User: The target is the EPS-associated transcriptional regulator, MarR family, from Litoreibacter albidus.
Target sequence: MTRSQIHEDMHFRILRLLQENPEMSQRDLAKAVGVSVGRMNYVLGALVDKGLVKLGNFTAAKDKRRYAYVLTPQGIAKRAALTRSFLARKMAEYEALREEIEAIKRDNERHDQQASRSIQKEI
Starting antibody, heavy and light variable domains, each numbered sequentially: VH: QVQLVQSGAEVQKPGASVKVSCKASGYTFTSYYMNWVRQATGQGLEWMGWMDPEDGETGYAQKFQGRVTLTRNTSISTAYMELTSLRSEDTAVYYCATDVIGNGNIIFALAYWGQGTLVTVSS VL: DIQLTQSPSSLSASVGDSVTITCRASQGINNNLAWYQQRPGKVPEVLIYAADILQSGVPSRFSGSGSGTDFTLTISSLQPEDVATYYCQKFMGPPVTFGQGTRLEIK

The two are predicted to dock like this:
Amino acid sequence: MTRSQIHEDMHFRILRLLQENPEMSQRDLAKAVGVSVGRMNYVLGALVDKGLVKLGNFTAAKDKRRYAYVLTPQGIAKRAALTRSFLARKMAEYEALREEIEAIKRDNERHDQQASRSIQKEI
Amino acid sequence: QVQLVQSGAEVQKPGASVKVSCKASGYTFTSYYMNWVRQATGQGLEWMGWMDPEDGETGYAQKFQGRVTLTRNTSISTAYMELTSLRSEDTAVYYCATDVIGNGNIIFALAYWGQGTLVTVSS
Amino acid sequence: DIQLTQSPSSLSASVGDSVTITCRASQGINNNLAWYQQRPGKVPEVLIYAADILQSGVPSRFSGSGSGTDFTLTISSLQPEDVATYYCQKFMGPPVTFGQGTRLEIK
């Protein structure tokens, strides 16, 4: 994967998480995406500066104020545009992993067959 | 009931170091960034850096990179700012500040400020 | 690096006037802007965040507007207690930057 594709995948994950959970903290987002809080702060700031996310209030029940990273119309469109390429990359990763697992299973079957043949020869 | 209480005024000579403390109460200290800002007499506000009390991760303003160190002691909910190689132009009031407004809520601004610590650098 | 430039650097107005302070960012920052009031001898206090959201407890005569690179703080019906220096700030993401400040006085 190129550096540009890695950045796109991370932006997609952040935008998707925020569309579903606008109240997520930078700390929670960082944990969910697998980066440091400092890097998440940097990336979120960049998304806000690019106009894909805006800073807003989200009023929860019981007099509590919540803060939100709200997708703009451009952010929603950007998330949608990234969906196809993200899914293609993840399907490729899945197929590669599946093929590796199948190869390991075949190796185990050969070992079991070879061990059984060795036992039979001793009689 | 967010409260930030800083250590007392300091007088230092050029070339020395200073360490200012900031004790936090009224919120979960480890869950939110601590920021440091300074203000020379009659001058504007100047951001110095942030520190994540959870793991000690920091980000510094370029002007202070290499001279400032932000740390904390989580057992006593206290943040520290250390500035080395002091010069007369480092004479300023130093503030700690946080974006927490209580009950685990934040705003997208520095909501609570310590009372300030005057650091005077003179020969 | 993003720079915030405030205008004017200082102004003088009469009680009851409407005043406007501007903040211009060197690059687009969407609504990532806060405004602070620092009264003489006091610590800074937030007035507005996210460009136009009034902080709880701040009088409604304060309002903010703008997006992108150009932002304004408006004080309608100026009061004697509004004598202060006002700062804008880009809050989220590095660099965290303050404007140079605008000093407001009463004639």
Both the structures and the binding changes discussed here are computed, with a model judging predicted interfaces; nothing is measured.

User: Trial 1 pairs heavy Y33D with light G28R. In CDR-H1, heavy Y33 packs on target V37 and its side chain hydrogen-bonds to the V37 backbone. In CDR-L1, light G28 only brushes target D49. Would swapping the working design for this variant improve our predicted hit?

Reply: No, a predicted setback, so the working design stays. The variant's pose is too uncertain to read new contacts. Perhaps the charge on D33 sits poorly beside nonpolar V37, but the edits came together and neither can be blamed alone.

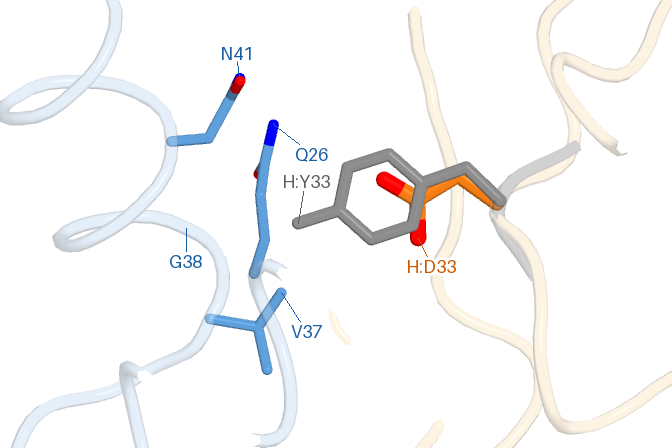
Heavy Y33D laid onto the earlier design's pose, old side chain gray, new one orange, and target Q26, V37, G38 and N41 blue. Only one of the repeated predictions is pictured each time, with dashes for its possible hydrogen bonds; only those that persist from model to model count as bonds in the text.

User: Trial 2 is heavy E57W with heavy I101D. E57, in CDR-H2, hydrogen-bonds to target S36; I101, in CDR-H3, has no steady contact. Is the pair likely to be harmful to binding?

Reply: No, likely beneficial, and both edits are carried forward. W57 now packs on target G38, while D101 still touches nothing steadily. Elsewhere, heavy Y33 gains a hydrogen bond to Q26 and heavy W50 packs on N41. D101 may be drawn to the target's basic K64, R65 and R66, though the contacts don't show which edit helps.

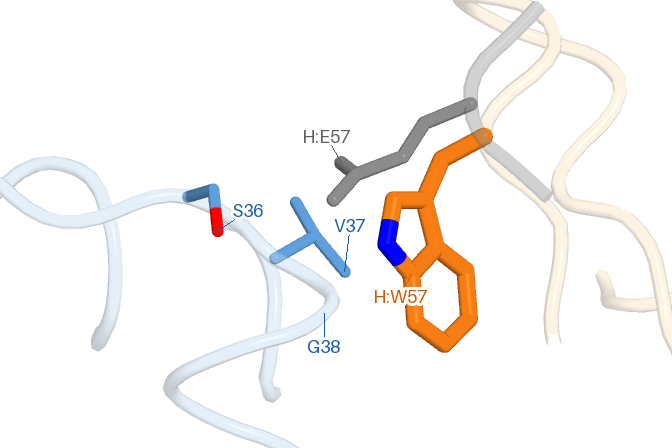
Heavy E57W beside target S36, V37 and G38.

User: Trial 3 combines heavy F108L with light N30D, N32L and S56D. F108, in CDR-H3, packs on target L55, Y67 and Y69. In CDR-L1, N30's side chain hydrogen-bonds to the V48 and V53 backbones and packs on V48 and G51; N32 packs on V48 and L55 and hydrogen-bonds to D49. S56, in CDR-L2, grazes R65. Up, down, or flat for predicted binding?

Reply: Down, by a large predicted margin; the working design stays. No trustworthy pose shows what replaces those contacts. Losing N30's neutral amide may disturb its hydrogen bonds, but four edits at once leave the cause open.

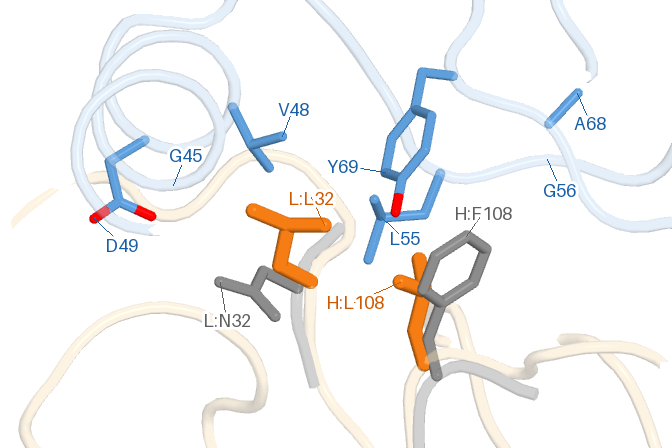
Heavy F108L and light N32L laid onto the earlier design's pose, with target G45, V48, D49, L55, G56, A68 and Y69.

User: Trial 4 joins heavy D52Y to light Y49L and G93K. Heavy D52, in CDR-H2, forms a salt bridge with target R27. Light Y49, in the framework, lightly touches N57 and R65; light G93, in CDR-L3, lightly touches N41 and G45. Would this variant improve on the working design?

Reply: No, a predicted setback, and none of the three is kept. The new contacts can't be read with confidence. One likely contributor is Y52, which has no negative charge to pair with R27; the other two edits may also matter.

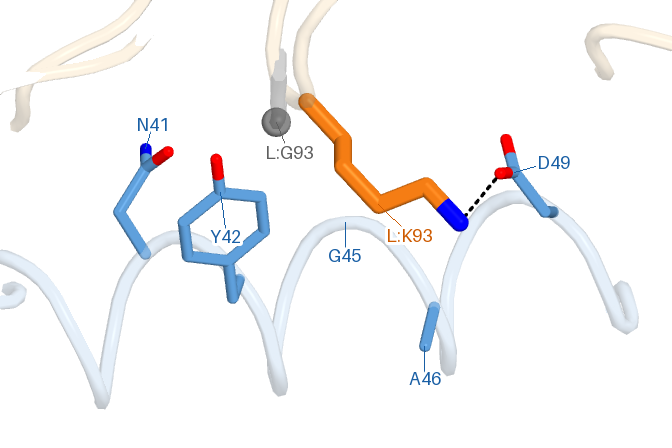
Light G93K near target N41, Y42, G45, A46 and D49.

User: Trial 5 brings heavy Y33W together with light N30K, N32T and Y49H. Y33 now hydrogen-bonds to target Q26 and packs on V37. N30 and N32 keep the contacts described in trial 3, and Y49 still grazes N57 and R65. Is this likely to be harmful?

Reply: Yes, likely very harmful; the working design is unchanged. Again the model cannot settle the variant's pose. K30, like D30 before it, swaps a neutral amide for a charge, which may cost the bonds to V48 and V53. The trial doesn't separate that from the other edits.

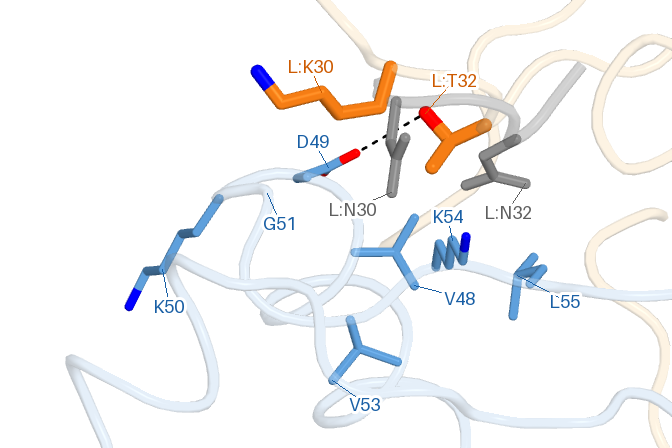
Light N30K and N32T around target V48, D49, K50, G51, V53, K54 and L55.

User: Trial 6 is heavy N105V plus light I29V. N105, in CDR-H3, uses its side chain to hydrogen-bond to the target R65 backbone. I29, in CDR-L1, lightly touches V48 and D49. Up, down, or flat?

Reply: Down, on the prediction, so neither edit is adopted. The variant's contacts remain unclear. V105 has a nonpolar side chain that cannot make N105's hydrogen bond, a plausible reason, though I29V isn't ruled out.

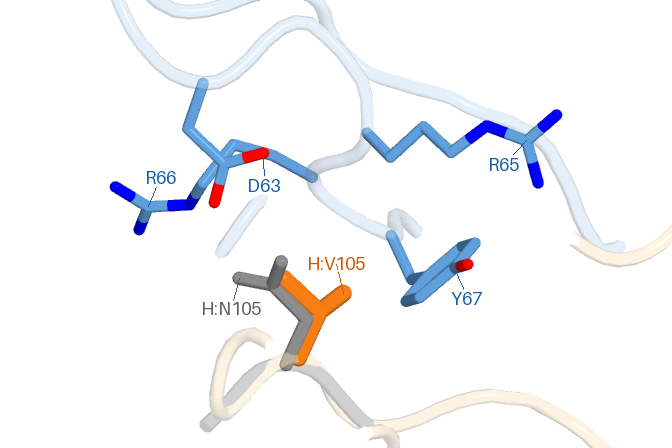
Heavy N105V laid onto the earlier design's pose, with target D63, R65, R66 and Y67.

User: Trial 7 tests heavy Y33G with light G28S and Y49Q. Y33 bonds to target Q26 and packs on V37; G28 brushes D49; Y49 brushes N57 and R65. Would the swap improve our predicted hit?

Reply: No, it's a predicted lateral change, and the working design stays. G33 has no steady contact, S28 still brushes D49, and Q49 brushes Y67. Heavy W50 loses its packing on N41, but heavy F108 gains A68 and light I29 packs on D49. Those gains may offset the losses.

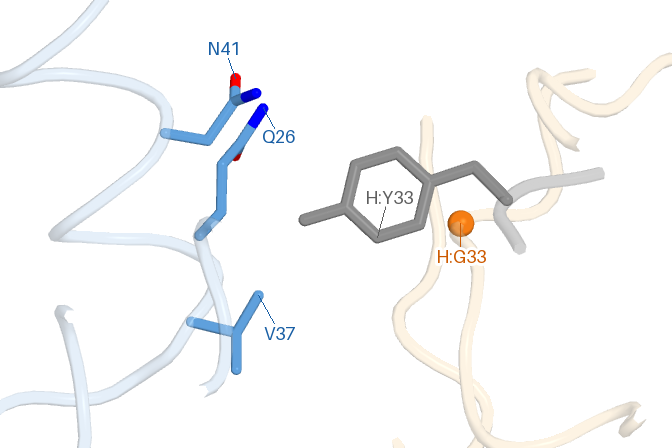
Heavy Y33G near target Q26, V37 and N41.

User: Trial 8 sets heavy I106L alongside light I53N and M92F. I106, in CDR-H3, barely meets target Y67. I53, in CDR-L2, packs on N57, and M92, in CDR-L3, packs on L44, L55 and Y69. Is this likely to be harmful?

Reply: No, likely beneficial, and all three edits are carried forward. F92 packs on Q26, L44, G45, V48, L55 and Y69, and L106 packs on R66 and Y67. N53 only grazes N57, and light A50 loses its packing on L55. A nonpolar aromatic ring suits F92's largely nonpolar surroundings, a likely but not isolated contribution.

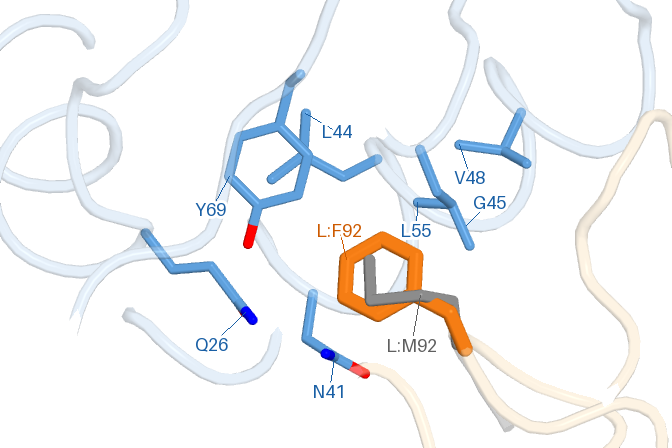
Light M92F among target Q26, N41, L44, G45, V48, L55 and Y69.

User: Trial 9 puts heavy G104A and L106Y with light A50Q. G104, in CDR-H3, has no steady contact; L106 packs on target R66 and Y67; A50, in CDR-L2, grazes L55. Up, down, or flat?

Reply: Down, in the prediction; the working design holds. The pose shifts, leaving A104 grazing K64, Y106 grazing F58, and Q50 grazing L55 and G56. Heavy D99, I107 and F108 all lose contacts with Y67. That broad loss may explain the drop, whichever edit causes it.

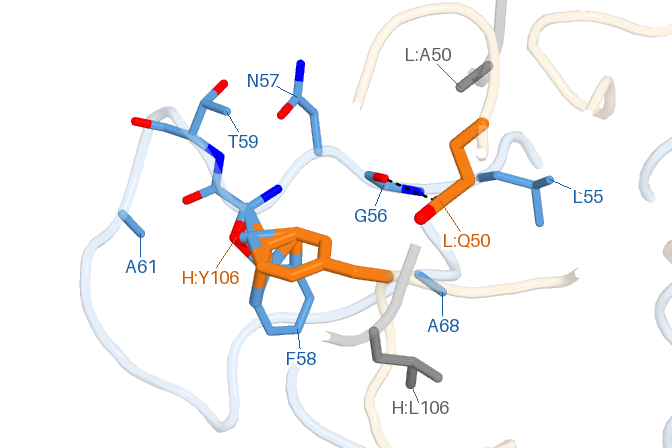
Heavy L106Y and light A50Q near target L55, G56, N57, F58, T59, A61 and A68.

User: Trial 10 stays in the heavy chain: Y33L, N105D and L106F. Y33 now only grazes target Q26, V37 and N41, N105 packs on K64, and L106 packs on R66 and Y67. Would this variant improve on the working design?

Reply: No, a lateral change by prediction, so nothing is carried forward. L33 packs on N41, D105 on S25, and F106 on Q26 and V37. Heavy D101 and I107 gain packing on Y67. Heavy D52 gains a hydrogen bond to the G38 backbone but loses its salt bridge with R27; E54's packing on R27 and D99's bond to Y67 also go. Gains and losses seem to balance.

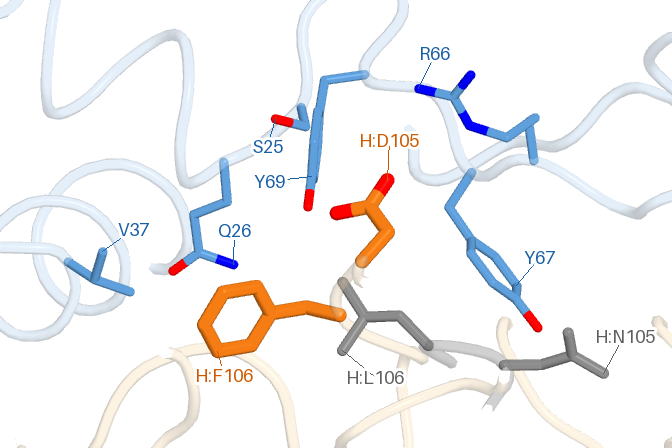
Heavy L106F and N105D, with the old binder laid onto the new pose, near target S25, Q26, V37, R66, Y67 and Y69.

User: Trial 11 changes only CDR-L1: light N30Y and N31E. N30 still hydrogen-bonds to the target V48 and V53 backbones and packs on V48 and G51. N31's side chain bonds to the L55 backbone and packs on L55. Is the pair likely to be harmful?

Reply: Yes, likely very harmful, and the working design stays. No dependable new contacts emerge. Both edits remove an amide that hydrogen-bonds to the target, a likely reason, though their shares can't be divided.

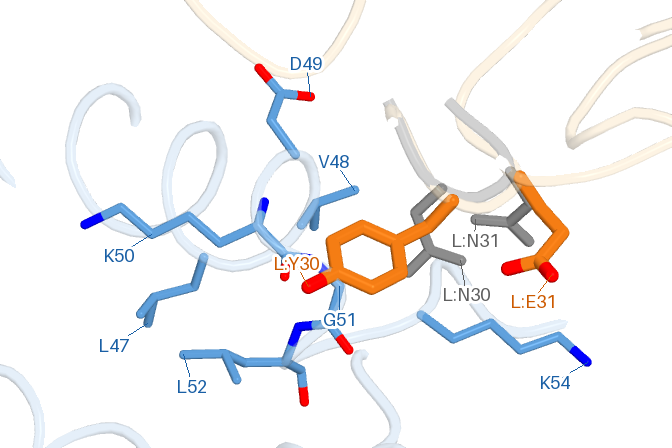
Light N30Y and N31E laid onto the earlier design's pose, with target L47, V48, D49, K50, G51, L52 and K54.

User: Trial 12 groups heavy Y32H, G104W and F108K with light N30Y. Y32, in CDR-H1, and G104 have no steady contact. F108 packs on target L55, G56, Y67 and Y69, and N30 has the contacts just described. Up, down, or flat?

Reply: Down, with a large predicted loss; none of the edits is kept. The new interface can't be placed reliably. K108 would put a charge where an aromatic ring packs on mostly nonpolar and aromatic residues, a plausible problem alongside the loss of N30.

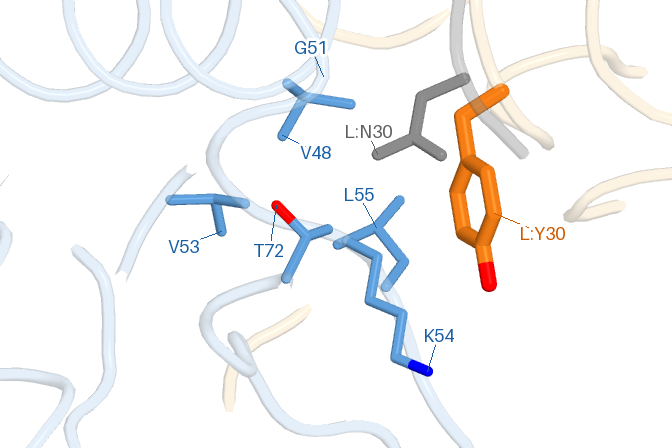
Light N30Y near target V48, G51, V53, K54, L55 and T72.

User: Trial 13 takes heavy W57E and A109L with light N32A and D52S. W57 packs on target G38; A109, in CDR-H3, and light D52, in CDR-L2, have no steady contact. N32 packs on V48 and L55 and hydrogen-bonds to D49. Would the swap improve our predicted hit?

Reply: Yes, a predicted improvement, and all four edits are carried forward. E57 hydrogen-bonds to S36 and to the G38 backbone. L109 grazes Y67, A32 grazes V48 and L55, and S52 touches nothing steadily. As the pose shifts, heavy N105 packs on S25 and bonds to the Q26 backbone, and G104 pairs with R27 backbone to backbone. Heavy W50 loses N41, E54 loses R27, and D99 loses Y67. E57's polar contacts may help, but the trial doesn't isolate them.

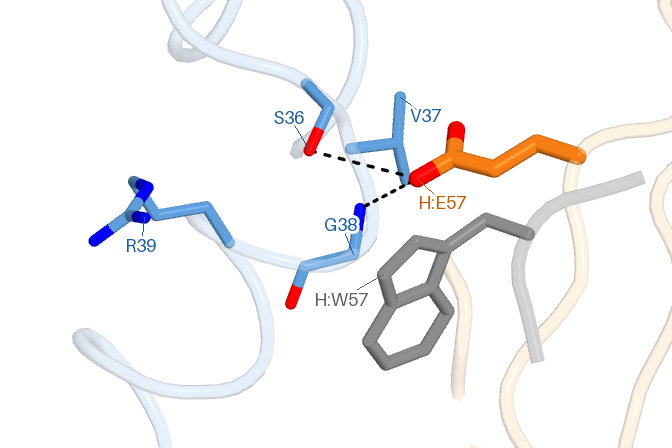
Heavy W57E near target S36, V37, G38 and R39.

User: Trial 14 is heavy N103D and L110F with light S56K. N103, in CDR-H3, grazes target S25 and R66; heavy L110, also in CDR-H3, and light S56 have no steady contact. Is this likely to be harmful?

Reply: No, likely beneficial, and all three edits are carried forward. D103 bonds backbone to backbone with R65, packs on R66 and Y67, and hydrogen-bonds through its side chain to the Y67 backbone. K56 grazes D63; F110 has no steady contact. Heavy V100 and D101 gain hydrogen bonds to K64 and R65, N105 packs on Q26, and G104 loses R27. D103's negative charge suits this basic stretch, a likely contribution.

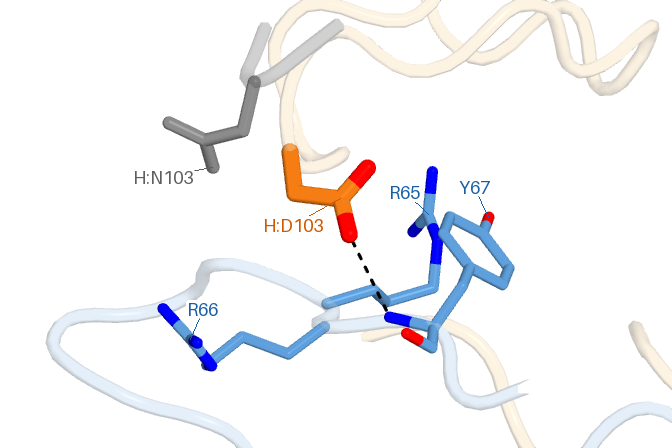
Heavy N103D, with the old binder laid onto the new pose, near target R65, R66 and Y67.

User: Where does that leave the working design?

Reply: This is the best design overall, predicted to be far better than the start, with moderate confidence in its interface.
Final sequences, heavy and light: VH: QVQLVQSGAEVQKPGASVKVSCKASGYTFTSYYMNWVRQATGQGLEWMGWMDPEDGETGYAQKFQGRVTLTRNTSISTAYMELTSLRSEDTAVYYCATDVDGDGNLIFLFAYWGQGTLVTVSS VL: DIQLTQSPSSLSASVGDSVTITCRASQGINNALAWYQQRPGKVPEVLIYAASNLQKGVPSRFSGSGSGTDFTLTISSLQPEDVATYYCQKFFGPPVTFGQGTRLEIK

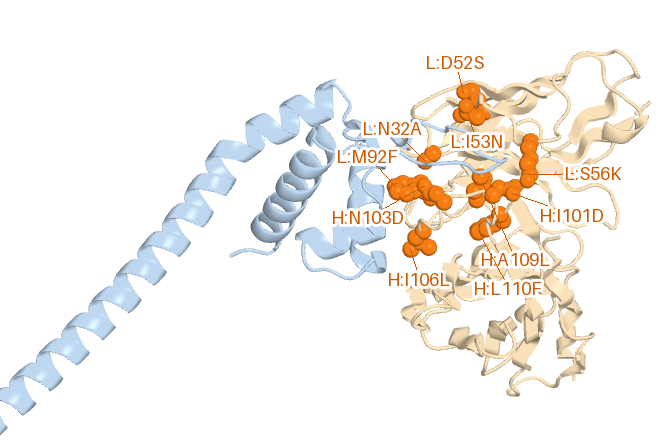
The whole final complex, target pale blue and binder pale orange, with side chains that differ from the start as orange spheres.

User: What does this target want from a binder?

Reply: The predictions favor a light chain that keeps N30 and N31, whose amides reach the target backbone around V48 to L55. Every trial replacing N30 fares far worse, always with other edits. Light N32 is less strict, since A32 appears in a gain. At light 92, a nonpolar aromatic side chain suits L44, V48, L55 and Y69.

On the heavy chain, they favor acids facing the target's basic residues: D52 toward R27, and D101 and D103 near K64, R65 and R66. Position 105 seems to want a polar side chain, and F108 looks worth keeping, since both trials replacing it fare far worse. Position 57 accepts W or E, and Y33 tolerates G or L in level trials.

What to avoid, with doubt because edits came together, is a charge at light 30 or heavy 108, a nonpolar side chain at heavy 105, and the loss of heavy D52's charge.